# Fitting a minibinder to the helical face of a bAvd-like protein

This site on a bacterial bAvd-like domain-containing protein posed a mixed chemical problem. Its helices displayed aromatic and leucine side chains among glutamines, glutamates and arginines, so a binder had to cover greasy surface while accommodating polar neighbors. All structures and binding effects described here were computed rather than measured, and however plausible, they remain predictions.

Target sequence: MNHIPIFAKTYDLLLWLTPTTLKYPREHRFALALRTQQAAFEFNELIVLARKTRDKRDLLLRADARLEQVRLYLRLAHDLKLLNLRQYEYAGRLVAEIGALLGDWMQRVGAQPRGGNDEPR

Starting minibinder, 73 residues: MLTREEVFRTQRESPRLFFAFGRVVIAAARVVQSLGDPEAFEESVRKLEEVLRSLTPEERSFALQAFYVHNFE

Predicted structure:
Amino acid sequence: MNHIPIFAKTYDLLLWLTPTTLKYPREHRFALALRTQQAAFEFNELIVLARKTRDKRDLLLRADARLEQVRLYLRLAHDLKLLNLRQYEYAGRLVAEIGALLGDWMQRVGAQPRGGNDEPR
Amino acid sequence: MLTREEVFRTQRESPRLFFAFGRVVIAAARVVQSLGDPEAFEESVRKLEEVLRSLTPEERSFALQAFYVHNFE
């Protein structure tokens, strides 16, 4: 069974993110940590739903917004010294890879001339 | 009560329990964000209750313990 890359990379992001944000000081847990976790889990729910829905454009646009929130919250965490450079670079690469796959999927949805396969790659 | 290490191990080994935790995270975060708006707060609480009811007893127990570990320990 082959994993679909966007789902596999999103799972990797979630597995990295949850223990990493736990290490934030208490003053950042209910604000930044929780918001980052929320955005990432919501992103996953949106792409799962998009896979199961015929008219998926709105779902993918909403997923793109959640991914942008994840990117911004991780940058803020780095600016606040909650993530070191190695952590921030790893997360940034993974988010960029997910974003590229999402962008390709969004373009295919807009480019499908008939009800063919519009699964993410 | 599960320890921090037990929570992380279970999250890696059980996607089902991990995503049950994720659903609680989403719903609980919305409750926190709605504290200044009574109508939004009531809606968010109803949604959290709905999530908790949709979980099996095992999923609910894990998700609540994991949420406690991630946010209060």
């Amino acid at each position: 069974m082959n994993h679909i890359p966007i789902f596999a990379k999103t799972y990797d992001l979630l597995l990295w993110l949850t223990p990493t944000t736990l290490k934030y000081p208490r003053e950042h847990r209910f604000a930044l940590a929780l918001r980052t976790q929320q955005a990432a889990f919501e992103f996953n729910e949106l792409i799962v739903l998009a896979r199961k829905t015929r008219d998926k454009r709105d779902l993918l646009l909403r997923a793109d917004a959640r991914l942008e929130q994840v990117r911004l919250y991780l940058r803020l965490a780095h600016d606040l010294k909650l993530l070191n450079l190695r952590q921030y670079e790893y997360a940034g690469r993974l988010v960029a890879e997910i974003g590229a796959l999402l962008g390709d999927w969004m373009q295919r949805v807009g480019a499908q001339p008939r009800g063919g396969n519009d699964e993410p790659r | 009560m599960l320890t921090r290490e037990e929570v992380f191990r279970t999250q890696r080994e059980s996607p089902r329990l991990f995503f049950a935790f994720g659903r609680v995270v989403i719903a609980a975060a919305r409750v926190v964000q709605s504290l200044g708006d009574p109508e939004a707060f009531e809606e968010s609480v109803r949604k959290l209750e709905e999530v908790l009811r949709s979980l099996t007893p095992e999923e609910r127990s894990f998700a609540l313990q994991a949420f406690y570990v991630h946010n209060f320990e």

Each variant was built on and compared with the baseline, meaning the best design up to that point. Mutations always refer to the binder.

## 1. F18L

Binder F18, on helix 2, lay against target Y11, L14, L15, T18 and F41. Replacing it with leucine was computed to be favorable, and this variant became the baseline.

Leucine kept only target Y11 and F41. Elsewhere, binder H70 exchanged a hydrogen bond to the backbone of target T18 for one to target Q37, and binder V25 reached target Q38. The smaller side chain may have let the helices settle together more comfortably.

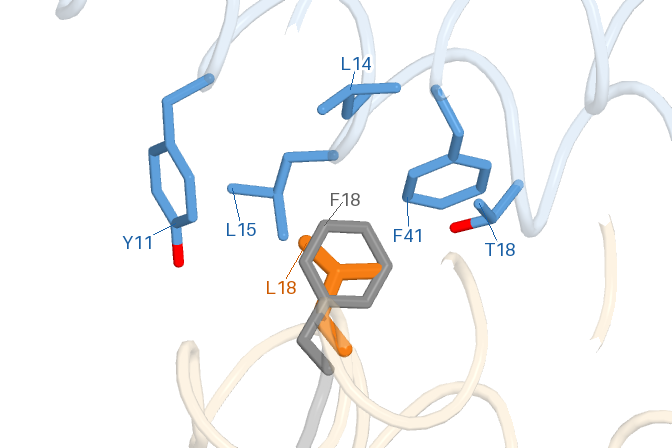
F18L, with the old side chain in gray, the new one in orange, and target Y11, L14, L15, T18 and F41 in blue. Throughout, dashed lines are the polar contacts of just the one model drawn; a bond that most other predictions lack is treated as absent in the text.

## 2. F72W and E73D

At the binder's C terminus, F72 touched target F30, while E73 made a backbone hydrogen bond to target R29. The pair was computed to be unfavorable.

Both interactions survived, and W72 added a backbone hydrogen bond to target R26, but binder H70 lost its bond to target Q37. That loss may have mattered, though neither mutation could be blamed individually.

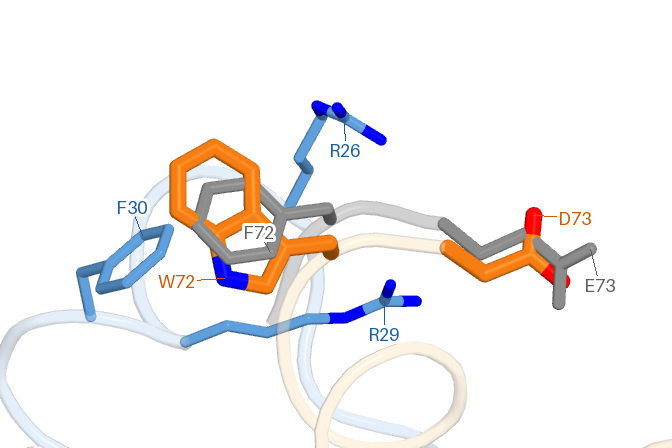
F72W and E73D beside target R26, R29 and F30.

## 3. L18Y

The baseline's L18 rested on target Y11 and F41. Tyrosine here was computed to be strongly unfavorable.

It recovered the original phenylalanine's contacts and added hydrogen bonds to target T18 and the backbone of target L14. However, the contacts that binder V25 and H70 had gained with leucine disappeared. A large ring probably altered the seating of the helix, and burying a hydroxyl may have cost more than its bonds repaid.

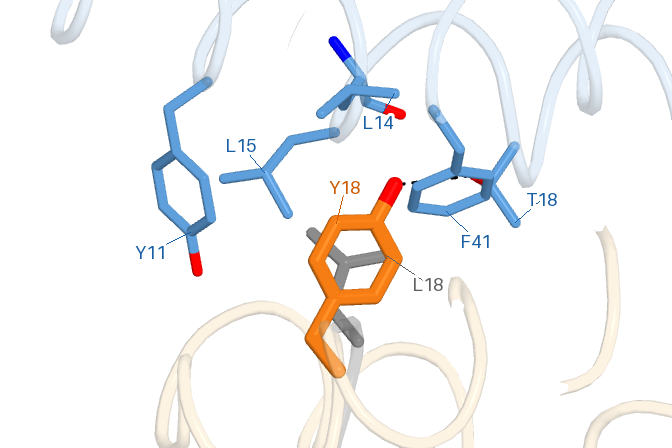
L18Y among target Y11, L14, L15, T18 and F41.

## 4. H70L

Binder H70, on helix 4, touched target T18 and L22 and hydrogen-bonded to target Q37. The change to leucine was computed to be highly unfavorable.

Only the contact with target L22 remained. Histidine likely suited this partly polar spot because its ring can both pack and hydrogen-bond, whereas a leucine side chain can only pack.

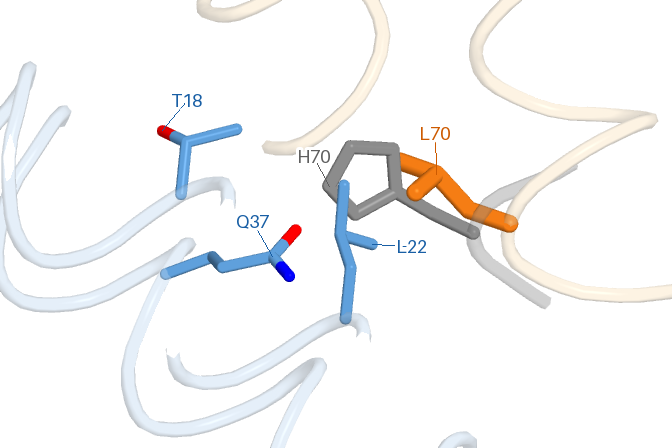
H70L with target T18, L22 and Q37.

## 5. F21V and R23Q

On binder helix 2, F21 leaned on target F41, and R23 merely grazed target E45. Together, the mutations were computed to be strongly unfavorable.

V21 scarcely reached target F41, and Q23 stayed as peripheral as the arginine, although binder Q11 and R12 gained backbone hydrogen bonds to target Y11. Lost aromatic packing seemed the likelier cause, but F21V was not tested alone.

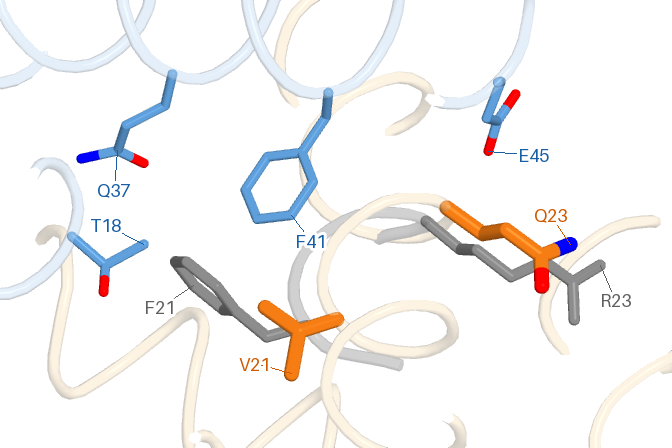
F21V and R23Q near target T18, Q37, F41 and E45.

## 6. R4K and Q11R

On binder helix 1, R4 contacted target L22 and hydrogen-bonded to its backbone, close to the like charge of target R29. Binder Q11 hydrogen-bonded to target T18. This variant was computed to be unfavorable by a wide margin.

The new side chains touched the same partners without either hydrogen bond, and K4 remained near target R29. Giving up polar bonds while retaining the repulsion plausibly explained the result.

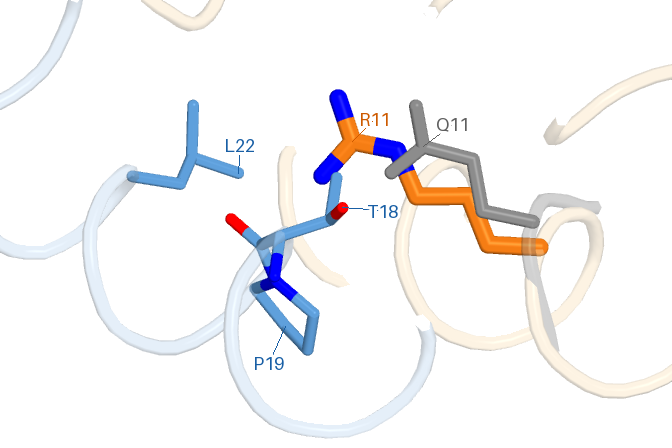
Q11R alongside target T18, P19 and L22.

## 7. L18I and H70W

Binder L18 contacted target Y11 and F41, while binder H70 bridged target T18, L22 and Q37. The combination was computed to be highly unfavorable.

I18 traded target Y11 for L15, and W70 retained only target L22. The loss at position 70 echoed H70L, though isoleucine's branching near the backbone may also have fitted poorly.

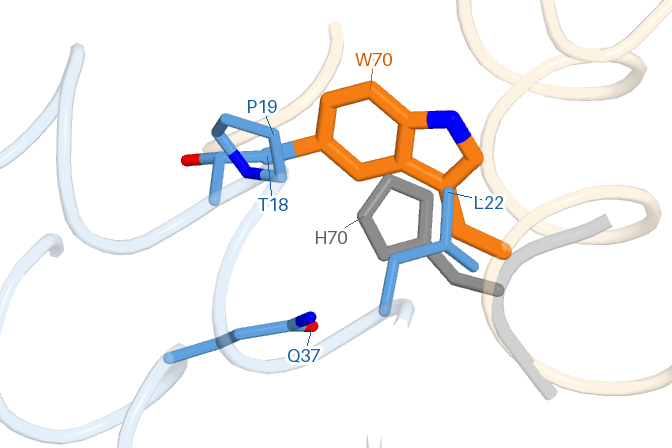
H70W with target T18, P19, L22 and Q37.

## 8. V32Y

V32, on binder helix 2, sat against target F30. Enlarging it to tyrosine was computed to be unfavorable.

The tyrosine touched that same residue and found no new partner. The contacts did not explain the penalty.

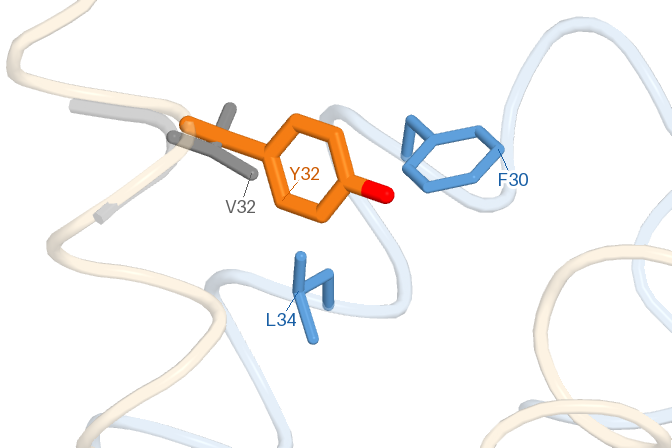
V32Y next to target F30 and L34.

## 9. Q11F and N71F

Binder Q11 hydrogen-bonded to target T18, and N71, on binder helix 4, touched target F30. Placing phenylalanine at both positions was computed to be favorable, and both mutations entered the baseline.

F11 lay against target T18 and L22 without the hydrogen bond, while F71 spread across target R29, F30 and L34. Greater burial of nonpolar surface probably helped, although the two contributions could not be separated.

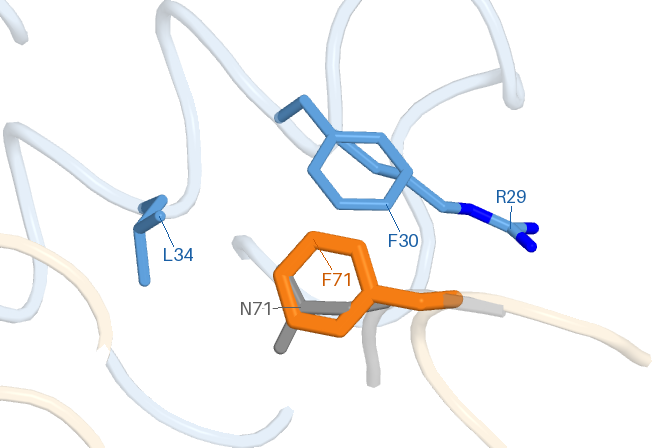
N71F beside target R29, F30 and L34.

## 10. F8L and F11Q

On binder helix 1, F8 covered target P19, L22 and K23, and F11 touched target T18 and L22. Shrinking the first and returning the second to glutamine was computed to be favorable. The baseline now carried F8L, F18L and N71F.

L8 kept target P19 and L22, while Q11 only brushed target L15 and T18. Binder F21 and V25 gained contacts with target Q37 and Q38, respectively. Less bulk on helix 1 may have let helix 2 sit better. The result also suggested that the previous gain did not require F11.

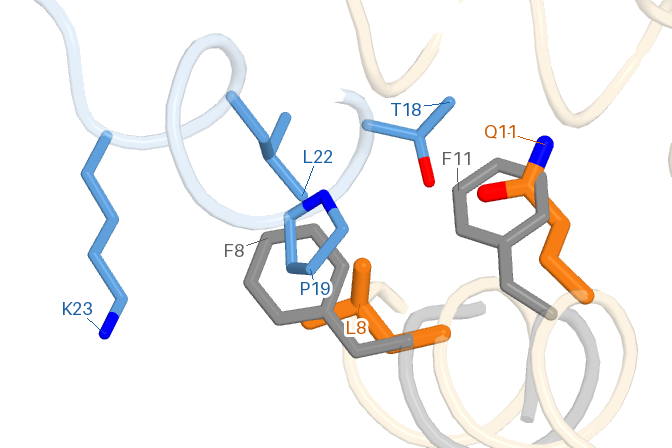
F8L and F11Q with target T18, P19, L22 and K23.

## 11. L18V

Binder L18 again rested on target Y11 and F41. Shortening it to valine was computed to be unfavorable.

Valine reached only target F41, and neighboring binder F19 lost target L14 and F41. Taken with the aromatic variants, this suggested a narrow size preference, with leucine long enough to span the patch without crowding it.

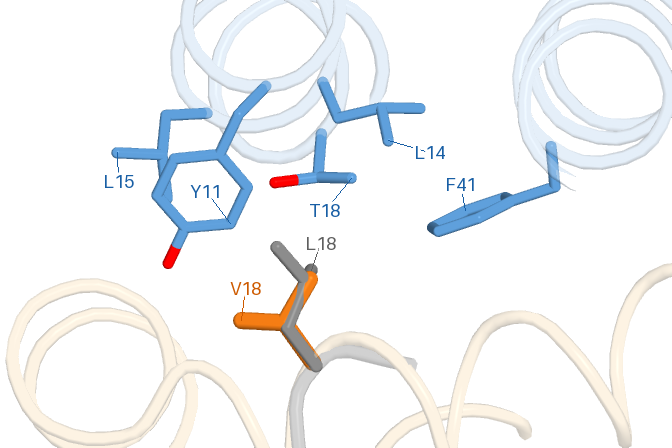
L18V among target Y11, L14, L15, T18 and F41.

## 12. I26R

I26, on binder helix 2, lay across target F41, E42 and E45. Arginine in its place was computed to be unfavorable.

It kept all those partners and added a salt bridge to target E42, so the contacts offered no clear explanation. Binder R30 already paired with that glutamate, and another flexible cation may not have repaid the cost of ordering and desolvating it.

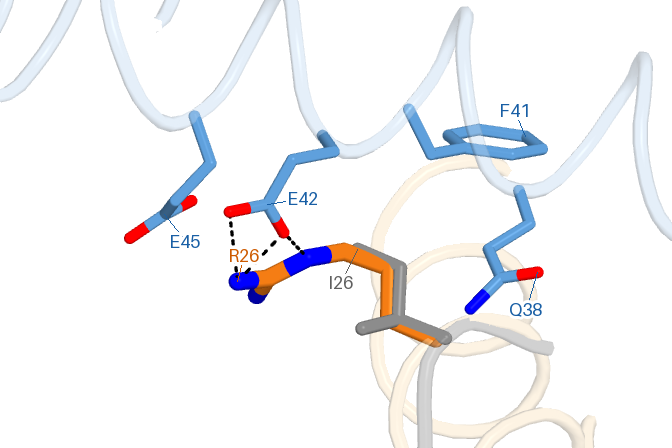
I26R near target Q38, F41, E42 and E45.

## 13. I26Y and F72L

Binder I26 contacted target F41, E42 and E45. Binder F72 touched target F30 and made a backbone hydrogen bond to target R26. Changing both was computed to be strongly unfavorable.

Y26 held only target E42, and L72 kept target F30 but lost the hydrogen bond. The interface apparently weakened in two places, and either could have dominated.

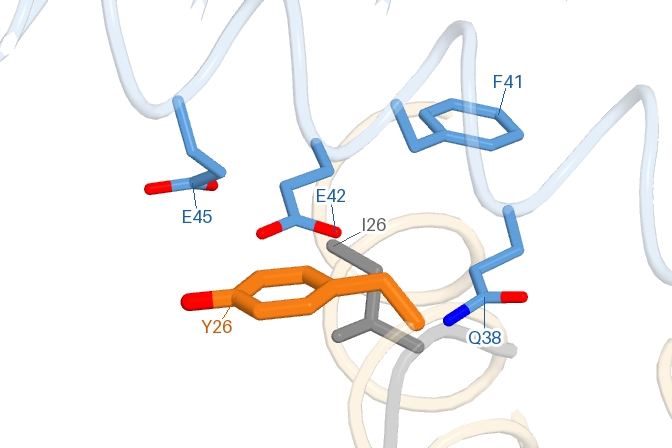
I26Y with target Q38, F41, E42 and E45.

## 14. L18I and V32E

Binder L18 met target Y11 and F41, and binder V32 met target F30. This pair was computed to be highly unfavorable.

E32 kept its contact and formed a salt bridge with target R35. Meanwhile, I18 lost target Y11, and binder F19 and V25 both came off target F41. The new ion pair probably could not offset the poorer packing, though neither mutation was isolated.

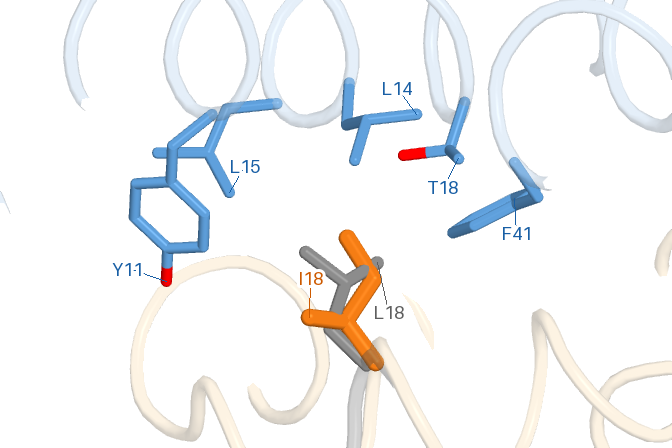
L18I beside target Y11, L14, L15, T18 and F41.

## 15. F21W and F71V

Binder F21 touched target Q37 and F41, while binder F71 covered target R29, F30, A33, L34 and Q37. The double mutation was computed to be unfavorable.

W21 retained target F41 and hydrogen-bonded to target Q37, but V71 made only a glancing contact with target R26. Uncovering the patch around target F30 was a plausible cause, with tryptophan's own effect unresolved.

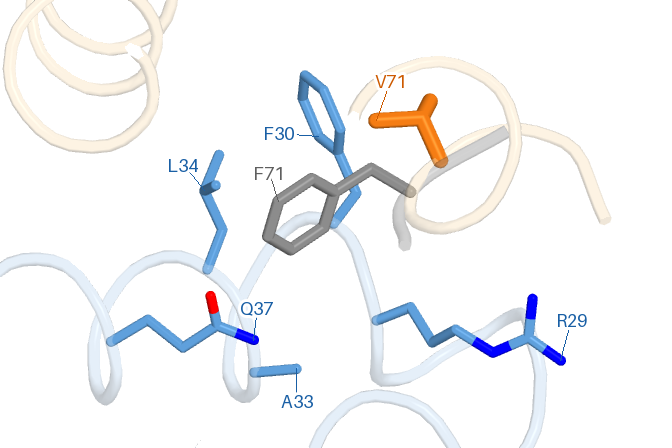
F71V with target R29, F30, A33, L34 and Q37.

## 16. L8F and F72A

Binder L8 sat on target P19 and L22, and binder F72 engaged target F30 and, through a backbone hydrogen bond, target R26. The variant was computed to be unfavorable.

F8 reached the same partners as leucine, whereas A72 had no consistent contact with the target. The added ring apparently offered little to compensate for the one removed.

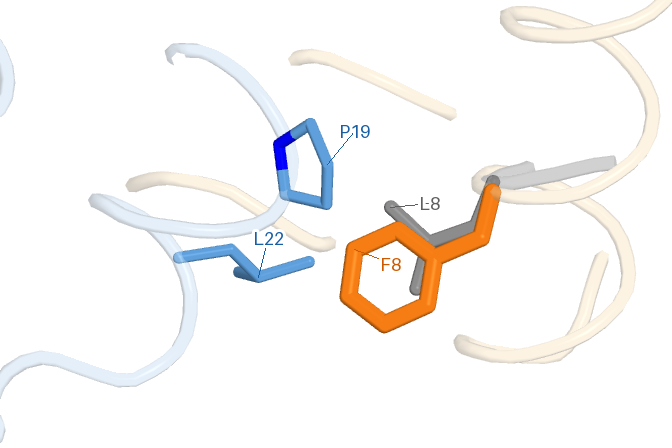
L8F next to target P19 and L22.

## 17. Q11R and Q33F

Binder Q11 skimmed target L15 and T18, and Q33, on binder helix 2, hydrogen-bonded to target Q38. These mutations were computed to be strongly unfavorable.

R11 gained a hydrogen bond to target T18, while F33 exchanged the glutamine's bond for packing against target L34 and R35. Binder F19, F21 and V25 each lost a contact, suggesting that helix 2 had shifted. Both variants containing Q11R fared badly, but each carried a second mutation.

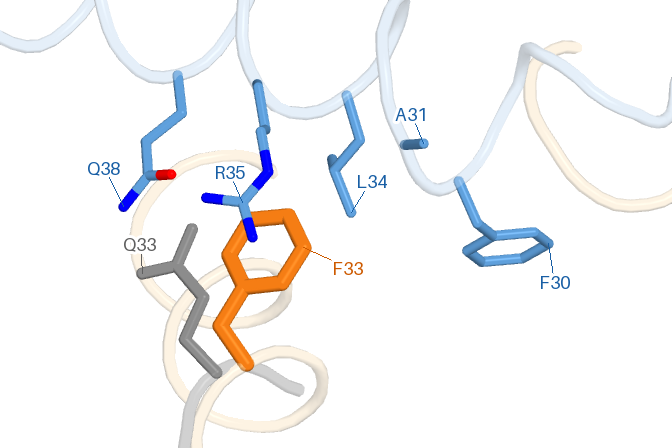
Q33F near target F30, A31, L34, R35 and Q38.

## The best design and what the target wants

Variant 10, carrying F8L, F18L and N71F, was the best overall. It was computed to be far more favorable than the start, and its interface was predicted with confidence.

Final sequence: MLTREEVLRTQRESPRLLFAFGRVVIAAARVVQSLGDPEAFEESVRKLEEVLRSLTPEERSFALQAFYVHFFE

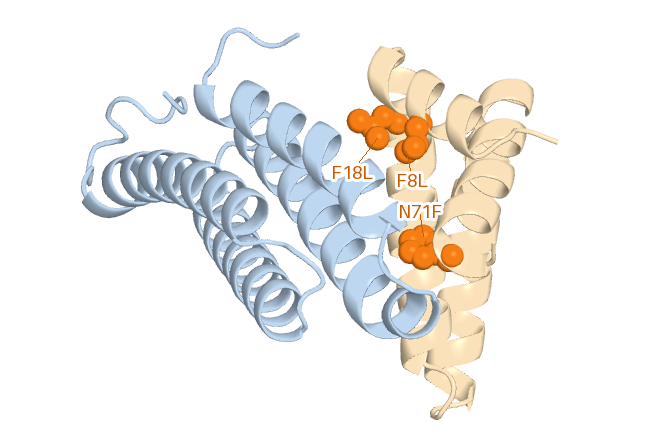
The final complex, with the target in pale blue, the binder in pale orange, and side chains that differ from the start as orange spheres.

The predictions favored a closely fitted hydrophobic face on binder helix 2, with L18, F19, F21, V25 and I26 gathered around target F41. The clearest evidence came from single mutations: leucine outperformed phenylalanine, tyrosine and valine at binder position 18, and hydrogen-bonding histidine far outperformed leucine at 70. Paired mutations gave weaker support for phenylalanines at 21, 71 and 72, the latter two against target F30, and for modest side chains at 8 and 11. Binder R30 and Q33 supplied polar partners for target E42 and Q38, though neither was tested alone.

The predictions disfavored extra bulk at binder positions 18, 26 and 32, as well as variants that gave up the hydrogen bonds of H70 or Q33. Added salt bridges and longer contact lists did not reliably help, and predicted binding seemed to depend more on side chains sized to keep the whole interface seated.